# A minibinder against the helical face of ribonuclease VapC

A tryptophan sits on one helix of the target, ribonuclease VapC from Betaproteobacteria, at a site that mixes nonpolar side chains, arginines and a glycine-proline loop. Variants of a 90-residue minibinder were compared against this surface. Nothing here rests on a binding measurement: every structure and outcome was computed.

Target sequence: MYLLDTNVVSELRKGPRANEGVVSFFAALKPEDIYLAVQTIGELRRGLDTIRGRDDEDQASRVEAWLDLIVTDHAARILGFDLDCAQVWGRLLSPNPRRPIDKQIAAIGLIYNLTVVTRNTADFARTGVRLLNPFT

Starting binder sequence: MNAEEADKRLSAAIALVESKSSILAIAVFYLLEELAKLPEYFSKGDRKLLIELGDAFLNGGDPDAIVEELKKVKARFNEAAPSFGYRPHQ

Predicted starting complex, target first:
Amino acid sequence: MYLLDTNVVSELRKGPRANEGVVSFFAALKPEDIYLAVQTIGELRRGLDTIRGRDDEDQASRVEAWLDLIVTDHAARILGFDLDCAQVWGRLLSPNPRRPIDKQIAAIGLIYNLTVVTRNTADFARTGVRLLNPFT
Amino acid sequence: MNAEEADKRLSAAIALVESKSSILAIAVFYLLEELAKLPEYFSKGDRKLLIELGDAFLNGGDPDAIVEELKKVKARFNEAAPSFGYRPHQ
């Protein structure tokens, strides 16, 4: 069971330039094996807003359709950040307060016993969460 | 893009739709959009259909119906392949 970091999900927006390892990773998994954090949804929505600010409306329309589909179709596997997550998060921040959003994702991964899938496994170092880098 | 690469990408798009992952829908759209730019390998009708199928998947269309139509496009590609000097993989 996997919890995806934003950099893995957003790689798919690169079209033909998307990392082949990332595409192969998703193709090998059932949708039921994949979880997203609410923070990742927020970051994807920020990315969409940025695309619209650059006046690239064709790309913005495709990314919006995609994000709306994920939010609707994958809703049951989008994990919130509750009190148990917040307490783990506080412990992760104590030795080093840097990268607070990554540590929120790690806290969700620990609470739900999920492997965090990310390009930057070093960003999650010393959190104790299981990690996988699908980039090749 | 040559015929072998086009064949591989069409087969990859079919497999991705068969996975039924909404997360992969944008990747499928881009694979099909790229193929739709290849008049040397696909008829005008099939190039239009590739775009429509990518859009359908991105907008929550039935994956099984989309796979069925993509397989018809692949069958026509395979039938035409000798005319552009390509022998499809089995």
């Amino acid at each position: 069971m996997y919890l995806l970091d934003t950099n893995v999900v957003s790689e798919l927006r690169k079209g033909p330039r998307a990392n082949e390892g990332v595409v192969s990773f998703f193709a090998a998994l059932k949708p039921e094996d994949i979880y997203l954090a609410v923070q990742t949804i927020g970051e994807l929505r920020r990315g969409l807003d940025t695309i619209r600010g650059r006046d690239d409306e064709d790309q913005a329309s495709r990314v919006e359709a995609w994000l709306d589909l994920i939010v609707t179709d994958h809703a049951a596997r989008i994990l919130g950040f509750d009190l148990d997550c917040a307490q783990v998060w506080g412990r992760l921040l104590s030795p080093n307060p840097r990268r607070p959003i990554d540590k929120q994702i790690a806290a969700i991964g620990l609470i739900y016993n999920l492997t965090v899938v990310t390009r930057n496994t070093a960003d999650f170092a010393r959190t104790g969460v299981r990690l996988l880098n699908p980039f090749t | 893009m040559n015929a072998e690469e086009a064949d591989k990408r069409l087969s990859a798009a079919i497999a991705l739709v068969e996975s039924k992952s909404s997360i992969l829908a944008i990747a499928v759209f881009y694979l099909l959009e790229e193929l739709a730019k290849l008049p040397e390998y696909f008829s005008k009708g099939d190039r239009k259909l590739l775009i429509e199928l990518g859009d359908a998947f991105l907008n929550g269309g039935d994956p099984d119906a989309i796979v069925e139509e993509l397989k018809k496009v692949k069958a026509r590609f395979n039938e035409a392949a000798p005319s552009f000097g390509y022998r499809p993989h089995q």

In the starting model, the binder's second helix made most of the contacts, with Ile23 and Ile26 beside that tryptophan, target Trp66. The first and third helices contributed Leu16 and Leu58. Each round made substitutions in the current lead, meaning the best binder so far, and was judged against it.

## The glycine-proline loop and its surroundings

Round 1 combined Leu31→Met and Asn59→Gln, and computed binding went up. On the binder's second helix, Leu31 had made no lasting contact, whereas methionine reached target Pro16. Position 59, on the third helix, only grazed target Ala65 with either amide. A flexible nonpolar chain settling on the proline ring is a plausible explanation, though neither substitution was tested alone. Both were carried forward.

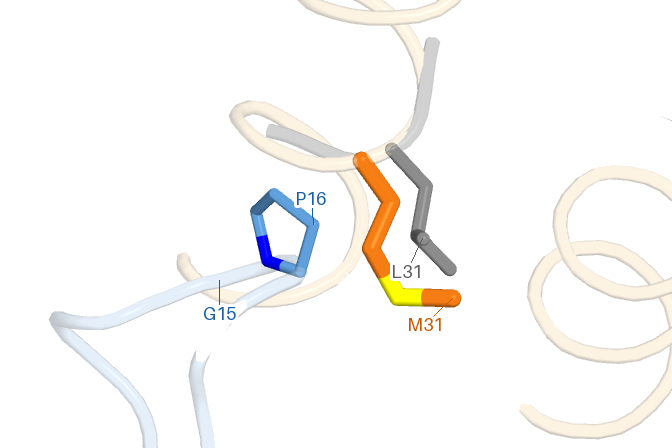
Leu31→Met is shown near target Gly15 and Pro16, with the old side chain gray, the new one orange and target residues blue. In every panel, a dashed line is a polar contact in that particular model; a bond that most other predictions lack is treated as absent in the text.

Round 2 tried Lys20→Met, Phe29→Val and Glu34→Arg, and computed binding fell sharply. In the current lead, loop residue Lys20 had brushed target Pro31, Phe29 had rested on target Arg62, and Glu34 had met target Pro16. The variant could not be placed reliably, so there were no new contacts to explain the loss.

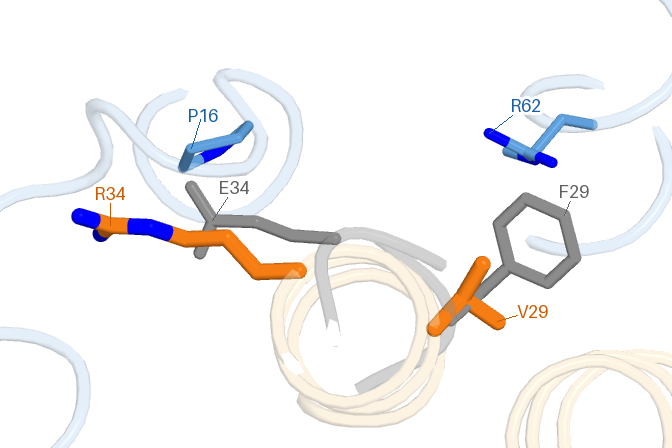
Glu34→Arg and Phe29→Val are shown with target Pro16 and Arg62.

With Arg9→Val in round 3, computed binding rose. The arginine, on the binder's first helix, had hardly reached target Pro16, while valine sat against it. A compact hydrocarbon probably suited the ring better than a long charged chain. Elsewhere, binder Leu16 gained target Phe26, binder Met31 gained target Gly15, and binder Ile26 exchanged target Val63 for Arg62. Val9 joined the current lead.

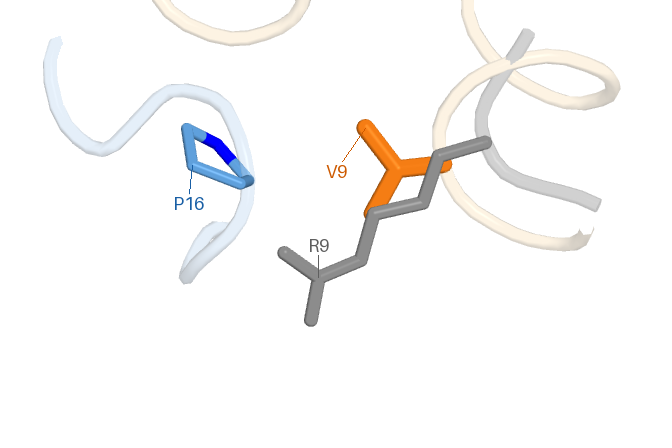
Arg9→Val is shown beside target Pro16.

## Between target Arg13 and Arg62

Round 4 paired Ser19→Val with Tyr30→Arg and left computed binding about the same. Binder position 19 stayed against target Ala27. On the second helix, Tyr30 had lain against target Arg13 and Arg62; the new arginine hydrogen-bonded to the Arg13 backbone and touched target Gly15, but brought its positive charge close to Arg62. Gain and repulsion may have cancelled, and neither substitution was kept.

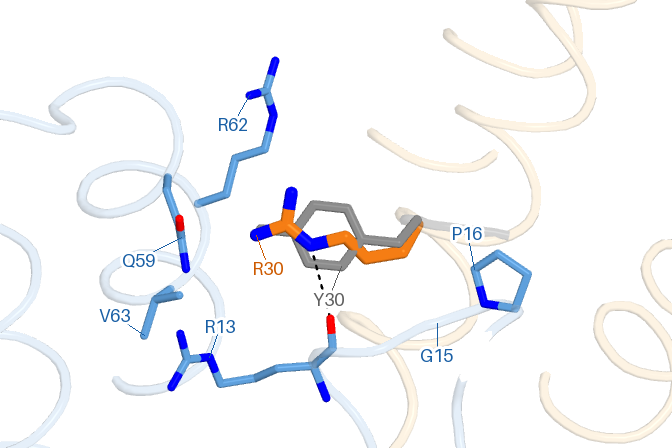
Tyr30→Arg is shown among target residues including Arg13, Gly15 and Arg62.

Tyr30→Ser, alone in round 5, sent computed binding down. Where the ring had leaned on both target arginines, serine only skimmed target Arg13, Gly15 and Pro16. It was probably too short to cover the same surface.

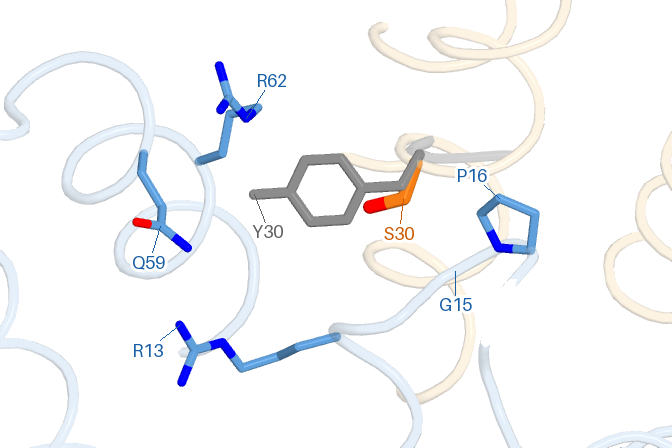
Tyr30→Ser is shown with target Arg13, Gly15, Pro16, Gln59 and Arg62.

Round 6 introduced Ile26→Val and Tyr30→Asp, and computed binding dropped steeply. Valine, a carbon shorter than isoleucine, kept target Arg13 and Trp66 but lost Leu12 and Arg62. Aspartate replaced the ring's packing with a salt bridge to target Arg62. That charge pair apparently could not compensate for shrinking two neighbouring side chains.

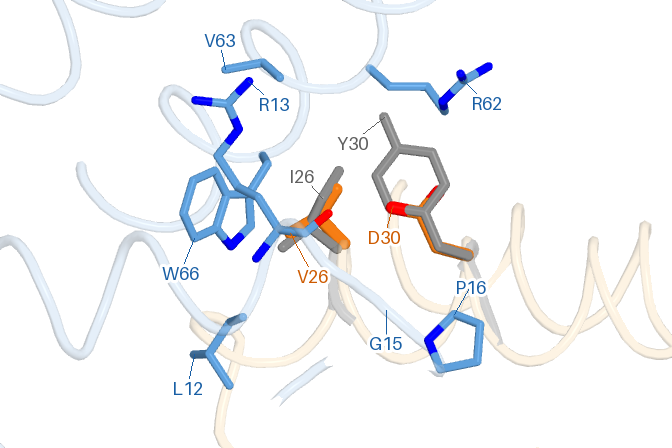
Ile26→Val and Tyr30→Asp are shown with target residues including Leu12, Arg13, Arg62 and Trp66.

After Tyr30→Phe in round 7, computed binding was essentially unchanged. Phenylalanine lay against target Arg13 and Arg62 as tyrosine had, suggesting that the broad ring mattered more than its hydroxyl. The current lead retained Tyr30.

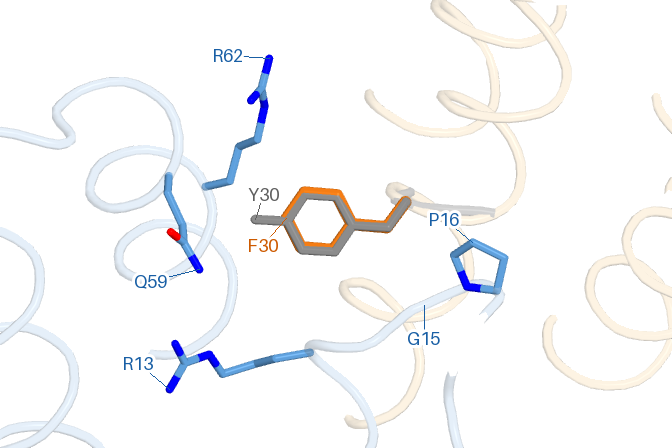
Tyr30→Phe is shown with target Arg13, Arg62 and their neighbours.

## The flanks of the binder's second helix

Round 8 brought Ser21→Phe, Ala27→Trp and Met31→Ser, and computed binding held roughly level. In a binder loop, Phe21 spread over target Phe26, Leu29, Lys30, Pro31 and Ile34, a patch the serine had scarcely reached. Binder Trp27 kept target Leu12, added Gly15 and Val23, and hydrogen-bonded to the Gly15 backbone.

However, binder Ser31 largely withdrew from target Gly15 and Pro16. Binder Val9 lost Pro16 as Met1 gained it, and binder Leu16 lost target Val23 and Phe26. New packing may simply have offset old, and the set was not kept.

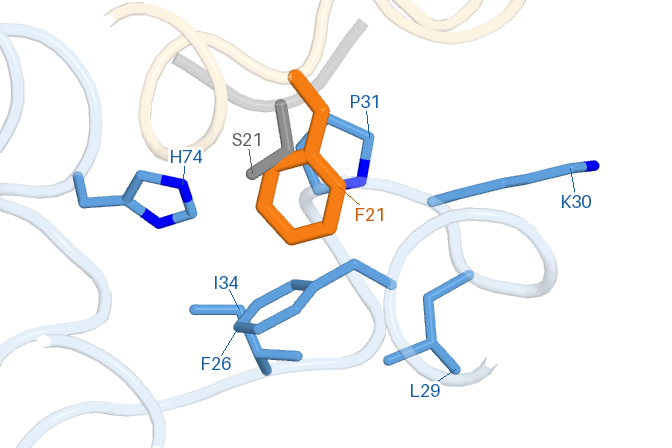
Ser21→Phe is shown with target residues including Phe26, Leu29, Lys30, Pro31 and Ile34.

Lys20→Leu, Ala25→Gln and Phe29→Tyr made up round 9, in which computed binding went far down. Binder position 20 still only brushed target Pro31. Gln25 pressed on target Leu69, which alanine had merely grazed, and Tyr29 added a hydrogen bond to the ring's contact with target Arg62. Binder Leu58 lost target Ala65, but these contacts did not explain so large a fall.

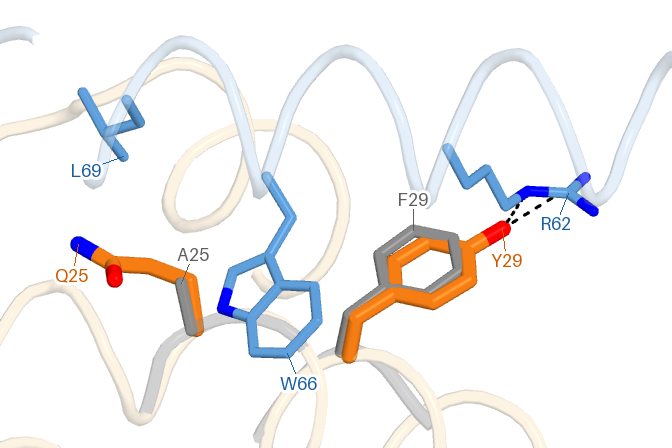
Ala25→Gln and Phe29→Tyr are shown with target Arg62, Trp66 and Leu69.

In round 10, Glu33→Tyr lowered computed binding. The glutamate had been at the edge of target Arg62, while tyrosine found no stable partner. Binder Tyr30 lost its contact with Arg62, although binder Asp55 formed a salt bridge to it and Met31 reached target Val23. Removing a nearby negative charge may have unsettled the packing around the arginine.

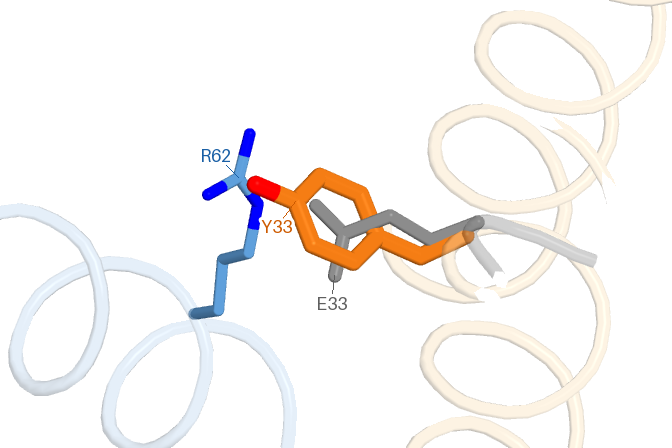
Glu33→Tyr is shown near target Arg62.

Round 11 tested Asp55→Ser and Gln90→Asn, with no appreciable change in computed binding. Neither position, one on the third helix and one at the binder's tail, held a lasting target contact before or after, which probably explains the indifference. The current lead stood.

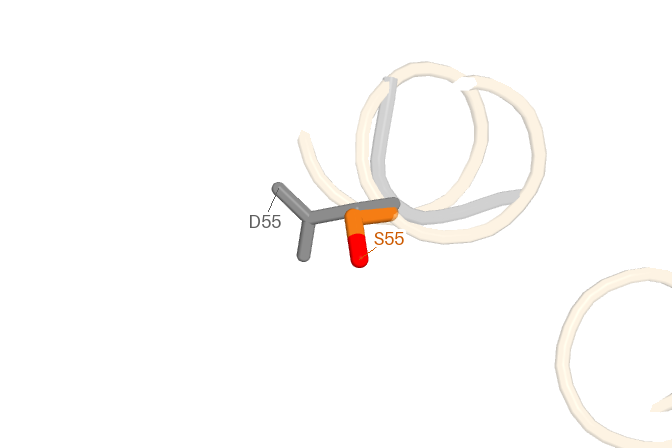
Asp55→Ser is shown with no target residue close enough to draw.

## Along the target helix bearing Trp66

Round 12 combined Ile26→Trp, Tyr30→Val and Leu58→Tyr, and computed binding fell a long way. Binder Trp26 gained target Val63 and a hydrogen bond to the Arg13 backbone, but lost Leu12. Val30 left the target arginines for Gly15 and Pro16. Tyr58 kept target Ala65 and Trp66 and hydrogen-bonded to the backbone of Arg62 and Trp66, while binder Ile23 shifted from target Ile34 to Ile70. The added bonds seemingly did not repay the altered fit, though no single substitution could be blamed.

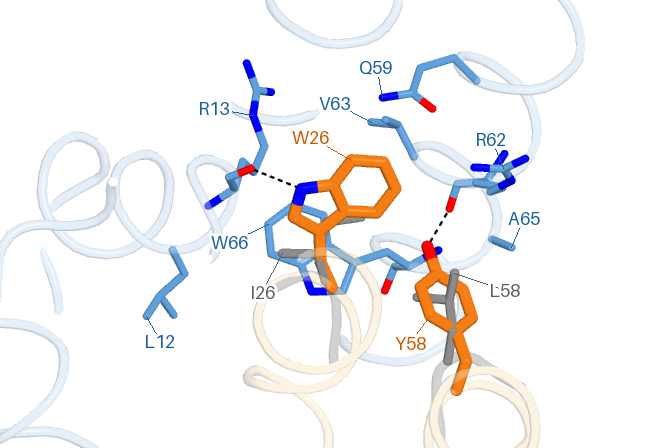
Ile26→Trp and Leu58→Tyr are shown with target residues including Leu12, Arg13, Arg62, Ala65 and Trp66.

With Leu16→Lys, Ile26→Asp and Leu58→Ile in round 13, computed binding plunged. Binder Leu16 had covered target Val23, Phe26 and Ala27, while Ile26 and Leu58 had both met target Arg62 and Trp66. No dependable bound arrangement emerged for the variant. Burying charges against largely nonpolar surfaces is costly because they must shed water, which offers a likely reason.

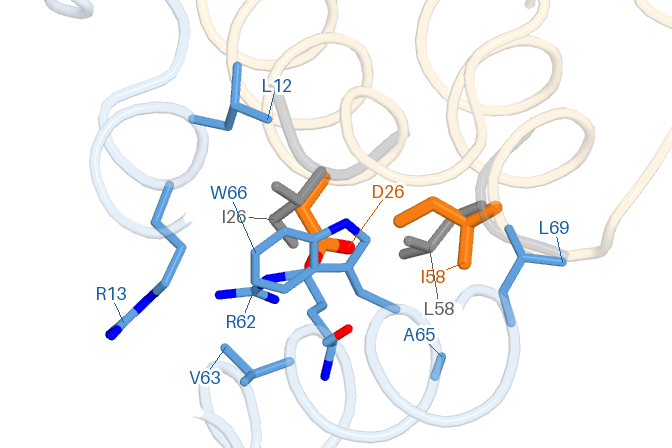
Ile26→Asp and Leu58→Ile are laid onto the current lead's pose, near target residues including Leu12, Arg62 and Trp66.

Ser22→Arg and Met31→Tyr, in round 14, took computed binding sharply down. Binder Arg22 kept serine's neighbours, target Leu69 and Asp73, and formed a salt bridge with the aspartate. Tyr31 covered target Gly15 and Pro16 as methionine had, and target Phe26 exchanged binder Leu16 for Ile23. The extra bulk may have disturbed the helix's seating, but the contacts gave no clear cause.

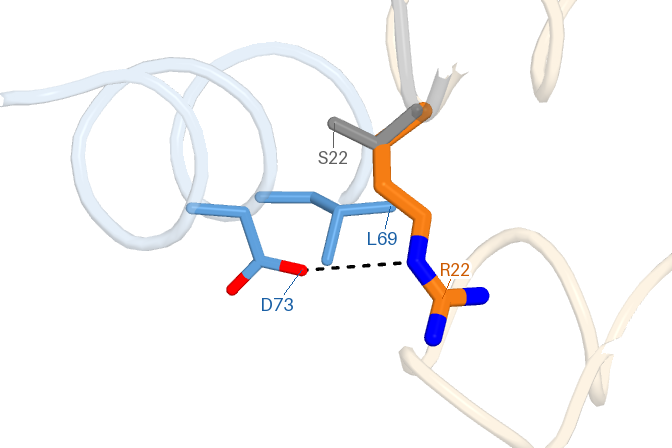
Ser22→Arg is shown with target Leu69 and Asp73.

Round 15 made the single substitution Phe29→Asp, and computed binding stayed about where it was. Ring packing against target Arg62 gave way to a salt bridge, while binder Glu33 came near the like-charged target Asp58. Arginine offers both a flat surface and a positive charge, so either kind of partner may serve here. Phe29 remained.

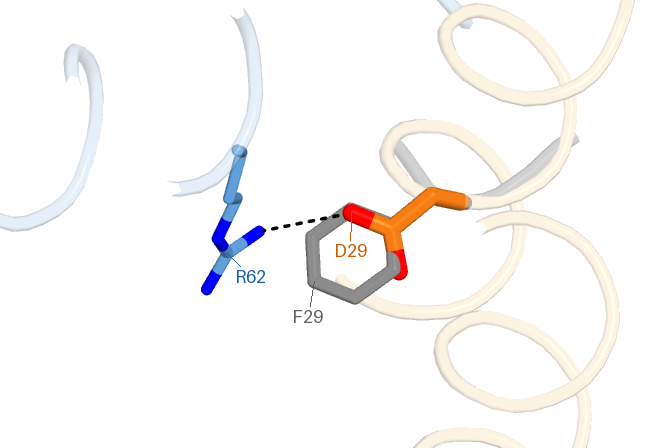
Phe29→Asp is shown beside target Arg62.

## Across the site, from target Phe26 to Arg62

Round 16 introduced Ser19→Thr, Leu24→Val and Phe84→His, and computed binding went up. Thr19, on the first helix, kept target Ala27. Val24, on the second, kept target Phe26 but gave up Leu12, and position 84, on the fourth, had no stable target contact either way. Binder Ile23 gained target Phe26, and Met31 gained target Val23. The smaller valine might have let its neighbours settle closer, but its effect was not isolated. All three substitutions entered the current lead.

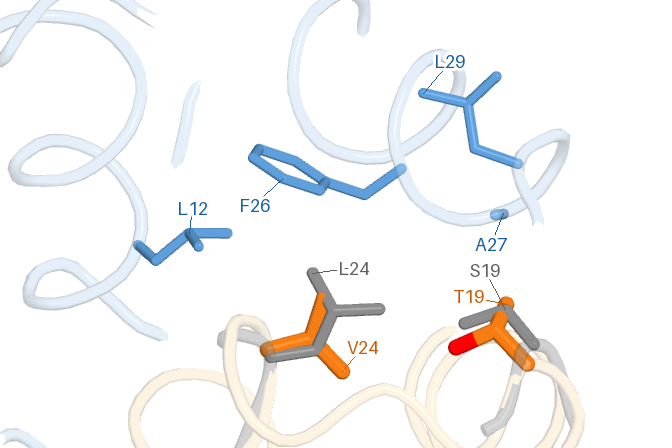
Ser19→Thr and Leu24→Val are shown with target Leu12, Phe26, Ala27 and Leu29.

Tyr30→Phe and Leu58→Ile left computed binding about level in round 17. Phe30 kept target Arg13 but not Arg62, whereas Ile58 kept Arg62 and lost target Ala65 and Trp66. The current lead's salt bridge from Glu33 to target Arg62 also disappeared. Gains may have balanced this: binder Ser22 made a backbone hydrogen bond with target Trp66, Ile23 reached target Leu36, and Ile26 reached target Val63. The pair was set aside.

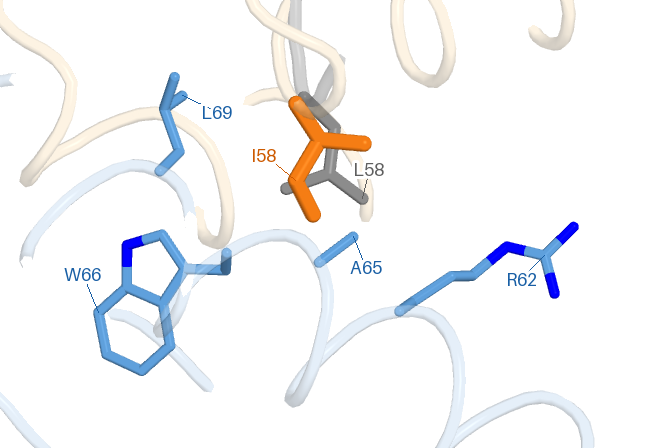
Leu58→Ile is shown with target Arg62, Ala65, Trp66 and Leu69.

In round 18, Ile26→Trp, Tyr30→Leu and Glu33→Lys produced a large drop in computed binding. Tryptophan again traded target Leu12 for Val63, and Leu30 traded target Arg62 for Gly15. Lys33 had no steady partner in place of glutamate's salt bridge, and Arg62 paired with binder Asp55 instead. Both changed shape and reversed charge could have contributed.

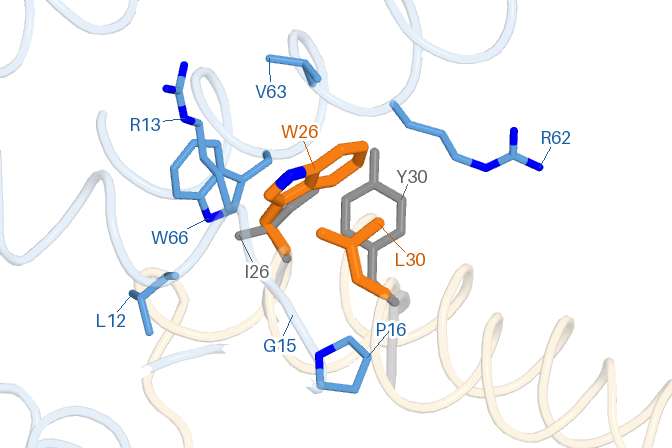
Ile26→Trp and Tyr30→Leu are shown with target residues including Leu12, Arg13, Gly15, Arg62 and Trp66.

Round 19 tested Phe29→Tyr alone, and computed binding hardly moved. The ring stayed on target Arg62 and added a hydrogen bond, perhaps worth little where water competes for it. The substitution was not kept. Although the current lead had changed since round 9, this suggested that the fall there involved the accompanying substitutions.

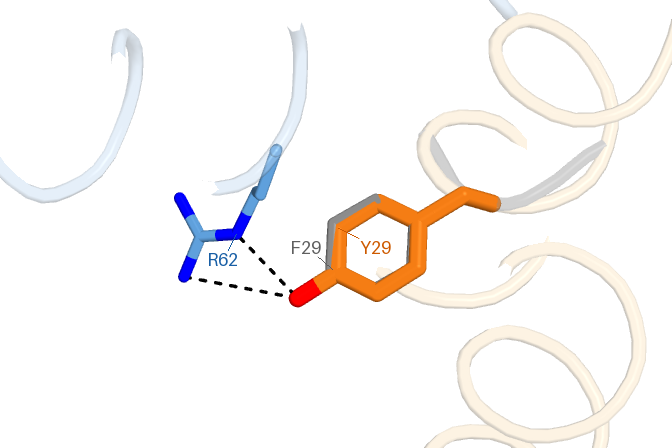
Phe29→Tyr is shown beside target Arg62.

## The whole interface

The best design overall came from round 16, with predicted binding far above that of the start. It carried Arg9→Val, Ser19→Thr, Leu24→Val, Leu31→Met, Asn59→Gln and Phe84→His, and its interface was modelled with confidence.

Final binder sequence: MNAEEADKVLSAAIALVETKSSIVAIAVFYMLEELAKLPEYFSKGDRKLLIELGDAFLQGGDPDAIVEELKKVKARFNEAAPSHGYRPHQ

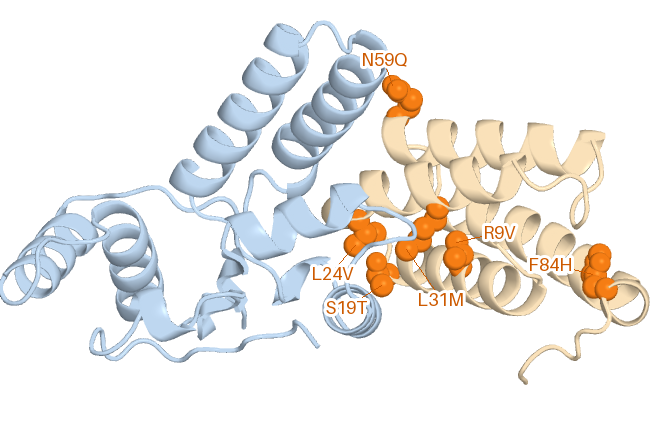
The final complex is shown with the target pale blue, the binder pale orange and side chains that differ from the start as orange spheres.

The predictions favored a mostly nonpolar second helix. At its centre, binder Ile23 met target Phe26, Ile34 and His74, and binder Ile26 fitted among target Leu12, Arg13, Arg62 and Trp66. Small, polar Ser22 hydrogen-bonded to target Asp73. On the flanks, the favored side chains were nonpolar too: Val9 and Met31 against target Pro16, Leu16 and Val24 against target Phe26, and Leu58 beside target Trp66.

Around the target arginines, the predictions favored a large side chain at binder position 30, with tyrosine and phenylalanine about equal, and a glutamate at 33. Position 29 accepted either a ring or an aspartate. They argued against serine at 30 and tyrosine at 33. They also argued against making Ile26 smaller, bulkier or charged, or enlarging positions 22 and 31 together, although that evidence came only from combined substitutions. Overall, they favored preserving close packing over trading it for extra hydrogen bonds or salt bridges.